Scientist: The target is an NAD(P)-binding domain-containing protein from Streptomyces, possibly just one domain of it: MERIGIIGVGEIGRAVVEGLSDGVEEPPEIHLSPRGARTAAELAGRYPNVRARAGNQDVVDGSDVVIVAVRPQDRAEALDALLVGLGRPGRPS

The starting antibody Fv is: VH: QVQLVESGGGVVQPGRSLRLSCAASGFTFAISSMHWVRQAPGKGLEWVAIIQFDGSKKYYADSVKGRFTISRDNSKNTLHLQMNSLRAEDTAIYYCARLPSLSNILIIFTKNYVWGQGTTVTVSS VL: QSVLTQPPSVSEAPRQRVTISCSGSSSFIGSNYINWYQQFPGKAPKLLIYYDRQRPSGVSDRFSGSKSGTSASLAISGLQSEDEAYYYCAAFDYSLNRYVFGGGTKLTVL

Folding the sequences together gives this model.
Amino acid sequence: MERIGIIGVGEIGRAVVEGLSDGVEEPPEIHLSPRGARTAAELAGRYPNVRARAGNQDVVDGSDVVIVAVRPQDRAEALDALLVGLGRPGRPS
Amino acid sequence: QVQLVESGGGVVQPGRSLRLSCAASGFTFAISSMHWVRQAPGKGLEWVAIIQFDGSKKYYADSVKGRFTISRDNSKNTLHLQMNSLRAEDTAIYYCARLPSLSNILIIFTKNYVWGQGTTVTVSS
Amino acid sequence: QSVLTQPPSVSEAPRQRVTISCSGSSSFIGSNYINWYQQFPGKAPKLLIYYDRQRPSGVSDRFSGSKSGTSASLAISGLQSEDEAYYYCAAFDYSLNRYVFGGGTKLTVL
């Protein structure tokens, strides 16, 4: 089962967590970024499969799928940063 | 392991319908945008349709728009293609696929991209 | 008009380097990431390169992608007979929300 990371936890990120977890027998492991820390802490307390992480790199490192909720104008920059972080050789597992 | 398995292909007459299915395993289907891609005998790849992870947006190639409907059932990890008013030019191997593609709403980056083995649709009189 | 153009065929000797081009308008190439697929006859396509130059796990570093101006390129170094296949460039067109494939290039190893 893929581990799921969410960067930029807001209304959309909450809906994704709830959709993957509510009424699900074996929900996936979900890692939340610290942005929106109140929302991240609330969801982590509500769902045993959900963990709030210290930083974005911790989310990326612990995940097989990364979801980034950003404004449309910020997408290209966010994707480029994500691709740089994921493409680095020699990163420990 | 990450896998996609298509089914539902067959031989049908023009004007008839077929429904293709695709069973997904080994990845989180419910957050994956999914595609159908076809390949006519001896020809290149032709994109057919995309459905966003939650089913909210669907887009089609002009050659199939109005005749084909893409759908998904996230509770069963299945993707479907309803093909109505079939024509001889729809004859192809049909692949379901998880392809590198980005939505306008969310960036969803995954490490596991995969194609199914394909299912063959033949439309002939 | 989101069109990706590839040469119908290329050939090169073993152990050499070959480049397969994928051309489009400068606005299309500049606005969209290019992916590359390998397909052997009778088999499903396989992803070789995604988002211009990222290589999936298990794909040899003999394969590399690049993009400049009006074109993207797939380079294959140390050419082997097993590389003989069809190669497709592709992109998700953000403006139309459609996936686009090039026409494909048959690689022959001499």

Where do they meet?

Colleague: Heavy CDR3 pairs with the target strand around Val65 to Val68, heavy CDR1 lies by target Glu2 and Ile4, and the light chain meets the helix bearing target Leu79 and Leu83. Numbering is sequential along each chain; antibody residues are marked heavy or light, and unmarked ones are the target's. All structures and outcomes are predictions, so experiments might disagree.

Scientist: Heavy Phe109 makes a backbone hydrogen bond with Val66 and touches Leu82, Leu83 and Leu86. Is predicted binding diminished in the heavy p.Phe109Ile variant?

Colleague: No, it is about the same, and the baseline stays. The pose shifts: isoleucine meets Val65, heavy Ile108 takes over the Val66 bond, and heavy Lys111 forms a salt bridge with Asp64, perhaps offsetting lost hydrophobic contacts.

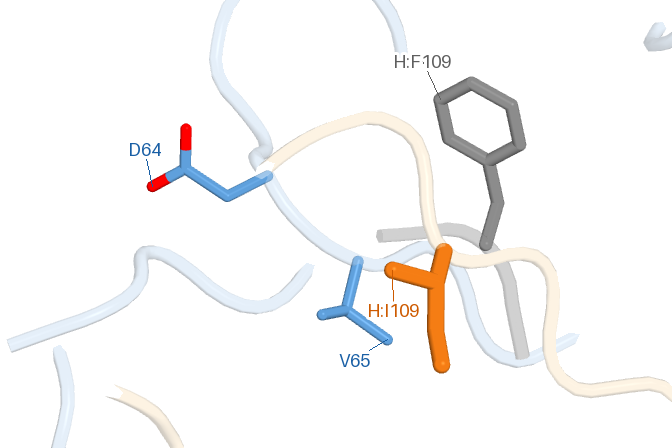
Heavy p.Phe109Ile near Asp64 and Val65, with the old binder laid onto the new pose, the old side chain gray, the new orange and target residues blue. The close-ups each come from a single predicted structure, whose polar contacts are dashed; the description keeps to bonds found in a majority of the models.

Scientist: Heavy Leu106 touches Ile67 and Ala69; heavy Ile107 touches Val68, Arg75 and Leu79; light Tyr33 contacts Leu79, Asp80 and Leu83. Is predicted binding enhanced by combining heavy p.Leu106Glu, heavy p.Ile107Val and light p.Tyr33Leu?

Colleague: No, essentially unaltered, so none is kept. Glutamate only grazes the target, valine loses Leu79, and leucine retains only Leu83. The contacts don't explain why these losses are tolerated.

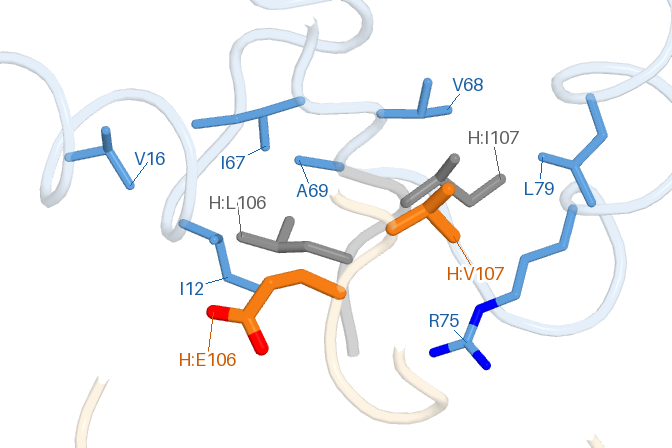
Heavy p.Ile107Val and p.Leu106Glu near Ile67, Val68, Ala69, Arg75 and Leu79.

Scientist: Heavy Phe27 rests against Glu2, heavy Asn104 bonds through its backbone to Arg75, and heavy Asn112 hydrogen-bonds to Glu2. What is the net effect of heavy p.Phe27Ile, p.Asn104Arg and p.Asn112Ile together?

Colleague: A net gain in predicted binding, giving a new baseline. Heavy Ile27 still meets Glu2, heavy Arg104 brushes Arg75, and heavy Ile112 meets Asp64. Heavy Ile105 gains a bond to Arg75 and heavy Lys111 one to Val60, while heavy Ile31 loses Leu20. The new bonds may help, but no single substitution can take credit.

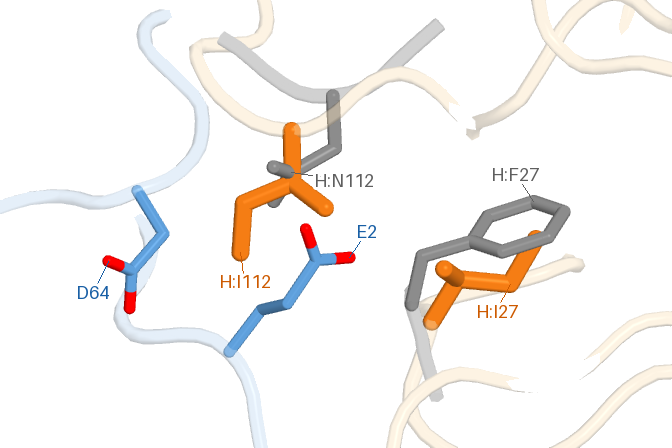
Heavy p.Asn112Ile and p.Phe27Ile with Glu2 and Asp64.

Scientist: Heavy Arg98 forms a salt bridge with Glu2. Is predicted binding diminished in the heavy p.Arg98Glu variant?

Colleague: Yes, greatly, and no reliable pose emerges. Replacing an attractive charge pair with two negative charges is the likely cause.

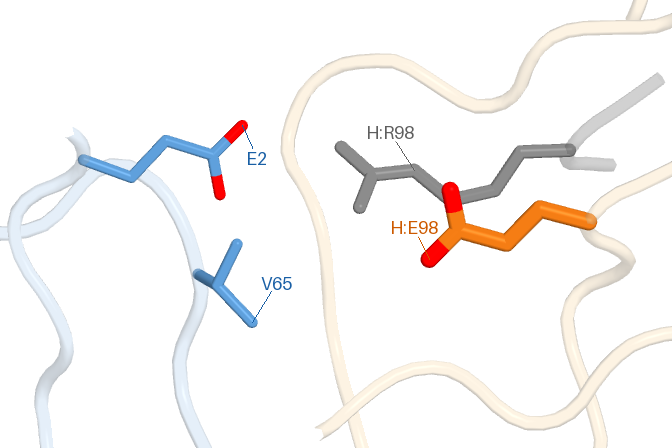
Heavy p.Arg98Glu with Glu2 and Val65.

Scientist: Heavy Lys111 hydrogen-bonds to the backbones of Val60, Ser63 and Asp64. Is modelled binding enhanced by heavy p.Lys111His?

Colleague: No, sharply diminished, and the antibody cannot be placed with confidence. Histidine, shorter and mostly neutral, probably cannot replace lysine's reach to the backbone carbonyls.

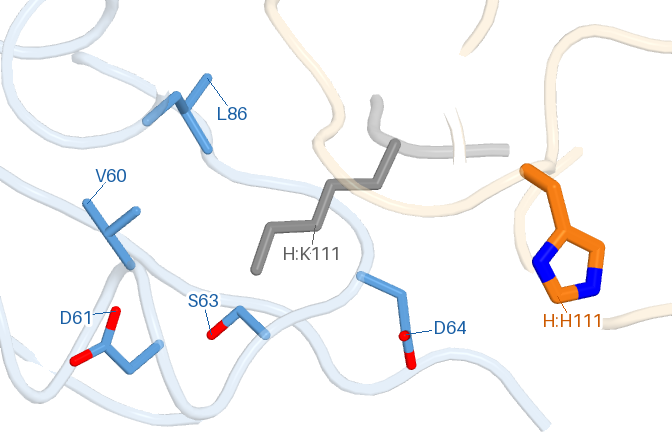
Heavy p.Lys111His laid onto the earlier pose, near Val60, Ser63 and Asp64.

Scientist: Heavy Phe109 now touches Leu82 and Leu86, still pairing with Val66. What is the net effect of heavy p.Phe109Ile on this baseline?

Colleague: A predicted gain, which is kept. Isoleucine retains the Val66 bond and Leu82 contact. No new contact explains the gain, but the strand pairing holds this time, suggesting that the substitution's effect depends on the surrounding sequence.

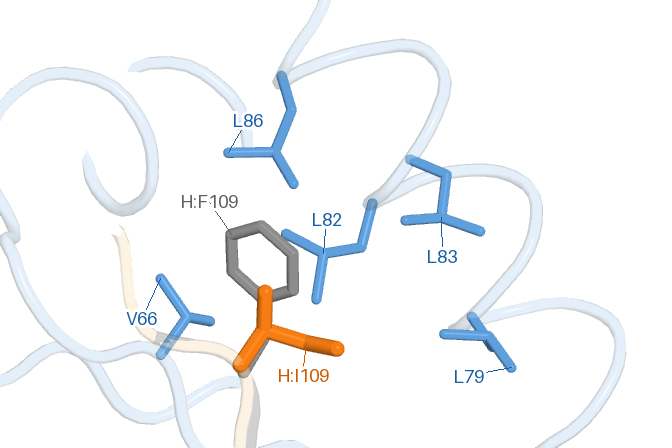
Heavy p.Phe109Ile with Val66, Leu79, Leu82, Leu83 and Leu86.

Scientist: Heavy Ile108 lies against Ile67. Is predicted binding diminished in the heavy p.Ile108Thr variant?

Colleague: Yes, diminished. Heavy Ile31 regains Leu20, but threonine only skims the strand, probably being too small and polar to cover Ile67.

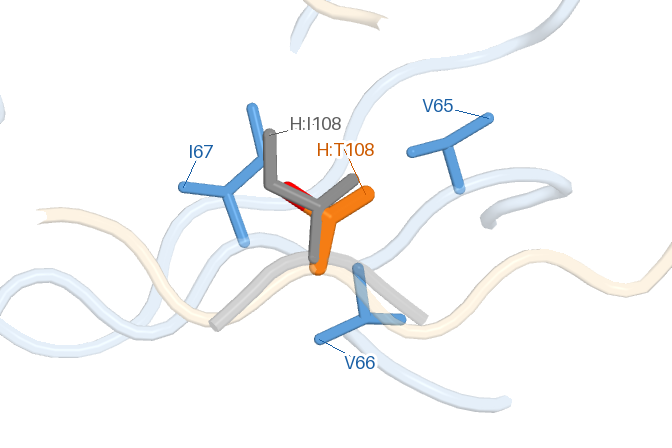
Heavy p.Ile108Thr with Val65, Val66 and Ile67.

Scientist: Heavy Thr28 hydrogen-bonds to Glu2 through backbone and side chain, and touches Ile4. Is computed binding enhanced by heavy p.Thr28Ser?

Colleague: No, essentially unaltered, so threonine stays. Serine keeps the bonds but loses Ile4, suggesting that threonine's methyl group adds little.

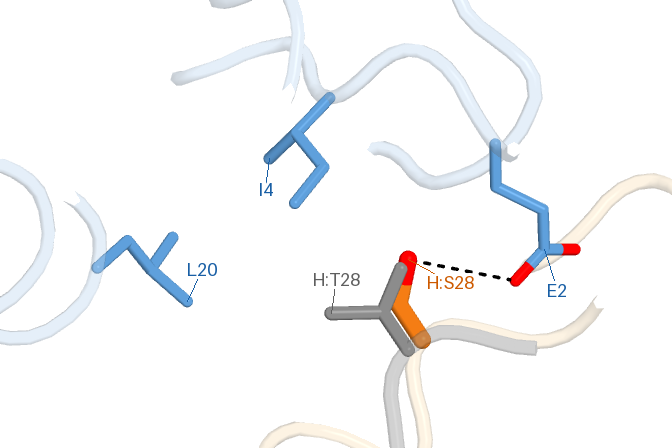
Heavy p.Thr28Ser with Glu2, Ile4 and Leu20.

Scientist: Heavy Leu106 covers Ile67 and Ala69. What is the net effect of heavy p.Leu106His?

Colleague: A net loss in predicted binding. Histidine finds no lasting contact. Lost packing may contribute, although glutamate also gives it up in the earlier combined variant without an overall cost.

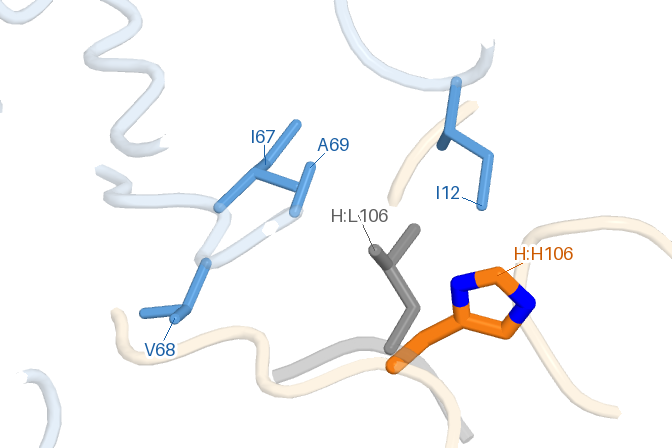
Heavy p.Leu106His with Ile12, Ile67, Val68 and Ala69.

Scientist: Light Tyr51 leans on Leu83. Is predicted binding diminished in the light p.Tyr51Gln variant?

Colleague: Yes, severely. Heavy Ile31 recovers Leu20, but glutamine hardly reaches Leu83. A broad ring probably shields that leucine better than a flexible amide.

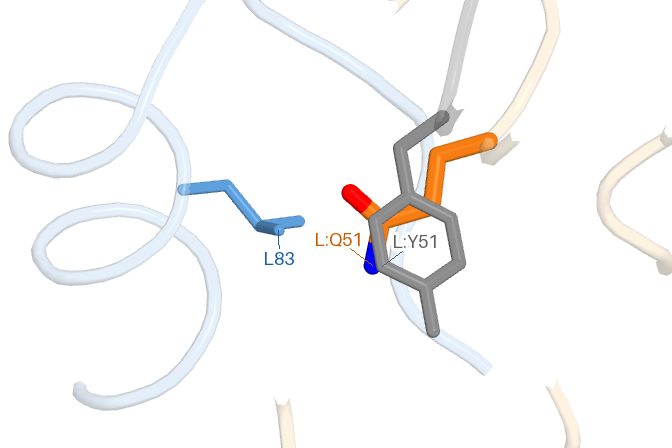
Light p.Tyr51Gln with Leu83.

Scientist: Heavy Ile31 nestles among Ile4, Val65 and Ile67. Is modelled binding enhanced by heavy p.Ile31His?

Colleague: No, diminished. Histidine keeps only Ile4, while heavy Leu106 loses Ala69 and heavy Ile107 loses Leu79. A polar ring seems to fit this hydrophobic patch poorly and may disturb heavy CDR3.

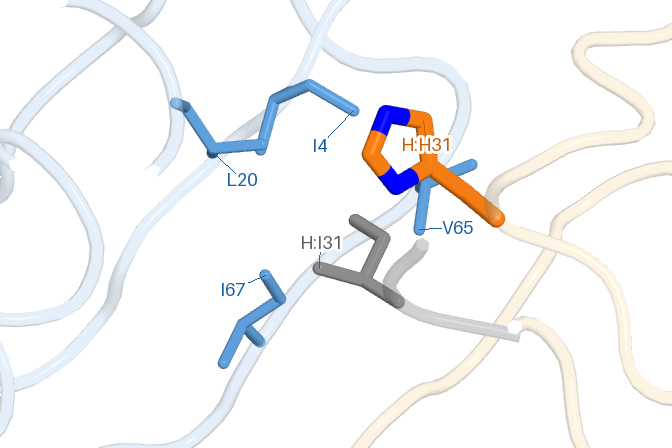
Heavy p.Ile31His with Ile4, Leu20, Val65 and Ile67.

Scientist: Heavy Ile107 pairs with the Val68 backbone and touches Val68, Arg75 and Leu79. What is the net effect of heavy p.Ile107Tyr?

Colleague: A predicted gain, and it joins the baseline. The partners are unchanged, so they don't explain it; tyrosine may simply fill the same space better.

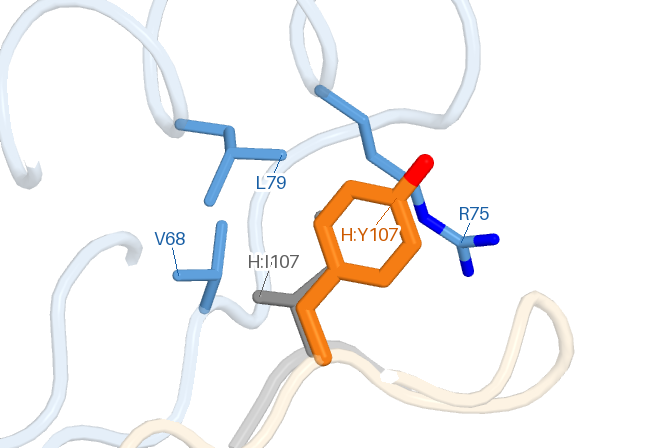
Heavy p.Ile107Tyr with Val68, Arg75 and Leu79.

Scientist: Heavy Ala30 has no consistent target contact. Is predicted binding diminished in the heavy p.Ala30Arg variant?

Colleague: No, it is enhanced, and arginine is carried forward. It hydrogen-bonds to the Gly19 backbone and lies against Leu20, though heavy Ile31 loses Val65. Its length and polar tip probably add a hold on this helix.

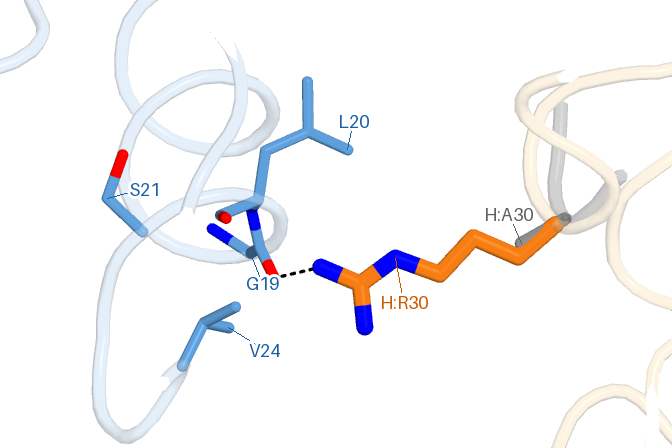
Heavy p.Ala30Arg with Gly19, Leu20, Ser21 and Val24.

Scientist: Given those contacts with Gly19 and Leu20, is computed binding enhanced by heavy p.Arg30Trp?

Colleague: No, diminished. Tryptophan touches Val16 and Leu20, and heavy Ile31 regains Val65, but the Gly19 bond disappears. Extra packing apparently cannot replace arginine's bond or charge.

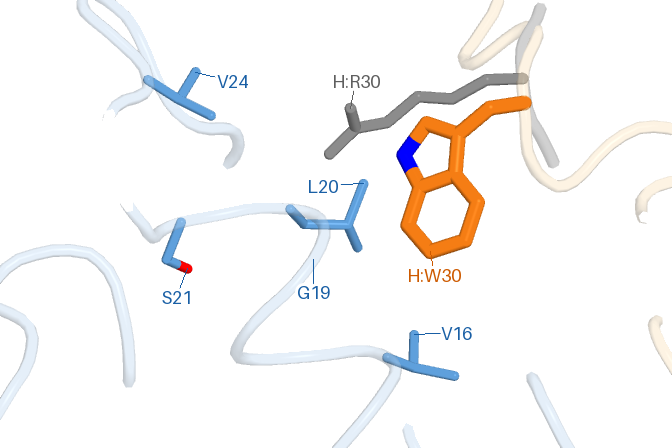
Heavy p.Arg30Trp with Val16, Gly19 and Leu20.

Scientist: Heavy Thr110 sits against Val65. What is the net effect of heavy p.Thr110Leu?

Colleague: A large loss in predicted binding. Leucine still touches Val65, as heavy Ile31 now does, so the contacts leave this unexplained. Threonine's beta-branching may suit strand pairing better.

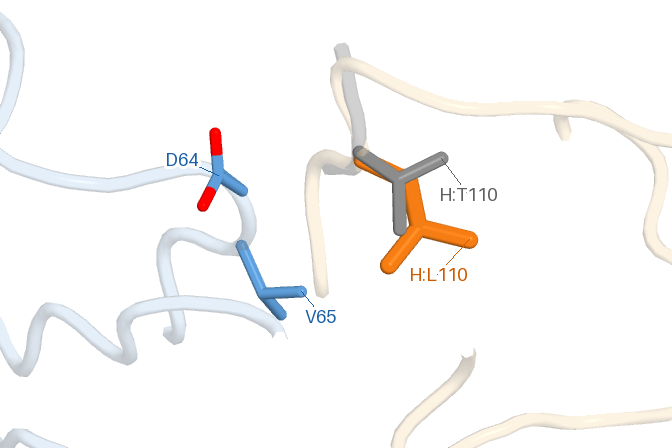
Heavy p.Thr110Leu with Asp64 and Val65.

Scientist: Heavy Tyr107 contacts Val68, Arg75 and Leu79. Is modelled binding diminished in the heavy p.Tyr107Trp variant?

Colleague: Yes, greatly. The partners and backbone bond persist, offering no explanation. Perhaps a site that accommodates isoleucine and prefers tyrosine cannot comfortably fit the wider indole.

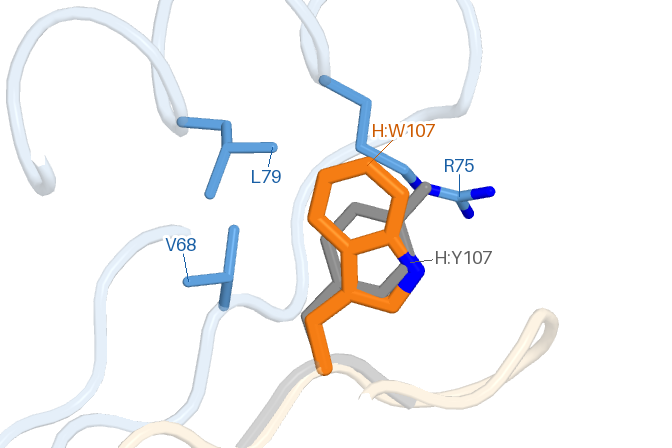
Heavy p.Tyr107Trp with Val68, Arg75 and Leu79.

Scientist: Heavy Ile108 still rests on Ile67. Is predicted binding enhanced by heavy p.Ile108Tyr?

Colleague: No, strongly diminished. Tyrosine keeps Ile67 and heavy Ile109 gains Leu83 and Leu86, but heavy Arg104 loses a backbone bond to Arg75 and light Tyr33 loses Leu79. Together with the threonine variant, this suggests a need for a medium-sized hydrophobic side chain.

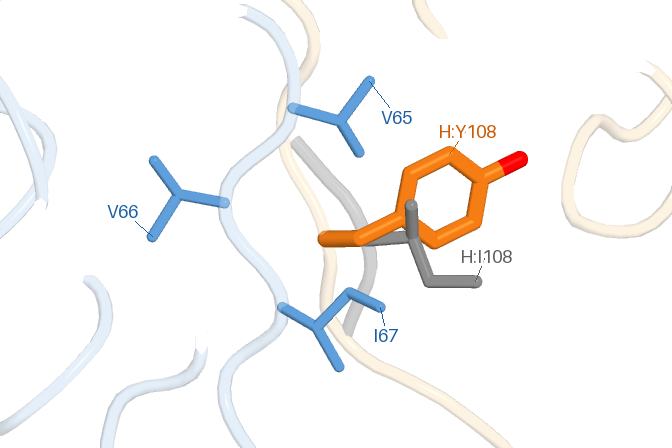
Heavy p.Ile108Tyr with Val65, Val66 and Ile67.

Scientist: Light Gln54 touches Leu83 and hydrogen-bonds to its backbone. What is the net effect of light p.Gln54Leu?

Colleague: A net gain in predicted binding, and it is kept. Leucine trades those contacts for Leu86, plausibly a better match for this leucine-rich helix face.

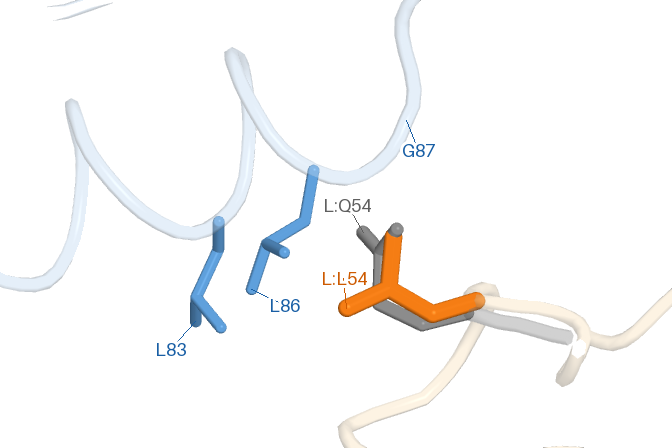
Light p.Gln54Leu with Leu83, Leu86 and Gly87.

Scientist: Which design is best overall?

Colleague: The one carrying heavy p.Phe27Ile, p.Ala30Arg, p.Asn104Arg, p.Ile107Tyr, p.Phe109Ile and p.Asn112Ile, plus light p.Gln54Leu. It is predicted to bind far better than the start, with a confidently modelled interface. Its sequence is: VH: QVQLVESGGGVVQPGRSLRLSCAASGITFRISSMHWVRQAPGKGLEWVAIIQFDGSKKYYADSVKGRFTISRDNSKNTLHLQMNSLRAEDTAIYYCARLPSLSRILYIITKIYVWGQGTTVTVSS VL: QSVLTQPPSVSEAPRQRVTISCSGSSSFIGSNYINWYQQFPGKAPKLLIYYDRLRPSGVSDRFSGSKSGTSASLAISGLQSEDEAYYYCAAFDYSLNRYVFGGGTKLTVL

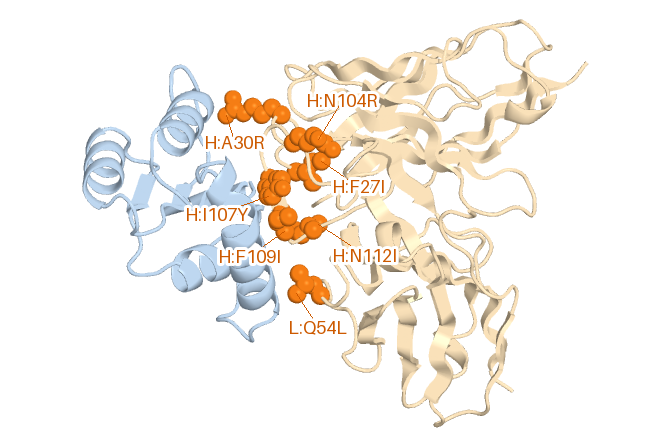
The whole final complex, with the target pale blue, the antibody pale orange and side chains that differ from the start as orange spheres.

Scientist: What does this target want from a binder?

Colleague: The predictions favor a heavy CDR3 whose backbone pairs with Asp64, Val66 and Val68. Along it, they favor heavy Leu106, Tyr107, Ile108, Ile109 and Thr110, sized to fit the hydrophobic strand and neighboring helix, with the benefit of heavy Ile109 depending on context.

Around that core, they favor long, positive side chains: heavy Arg98 for Glu2, heavy Lys111 for the backbone at Val60 and Ser63, and heavy Arg30 for the backbone near Gly19 and Leu20. Hydrophobic cover comes from heavy Ile31 by Val65, light Tyr51 on Leu83 and light Leu54 on Leu86. Either threonine or serine serves at heavy 28.

They disfavor reversing the charge at heavy 98, histidine at heavy 31, 106 or 111, and smaller polar residues at heavy 108 or light 51. They also disfavor tryptophan at heavy 30 or 107, tyrosine at heavy 108 and leucine at heavy 110: a bulkier side chain can stay in contact and still weaken predicted binding.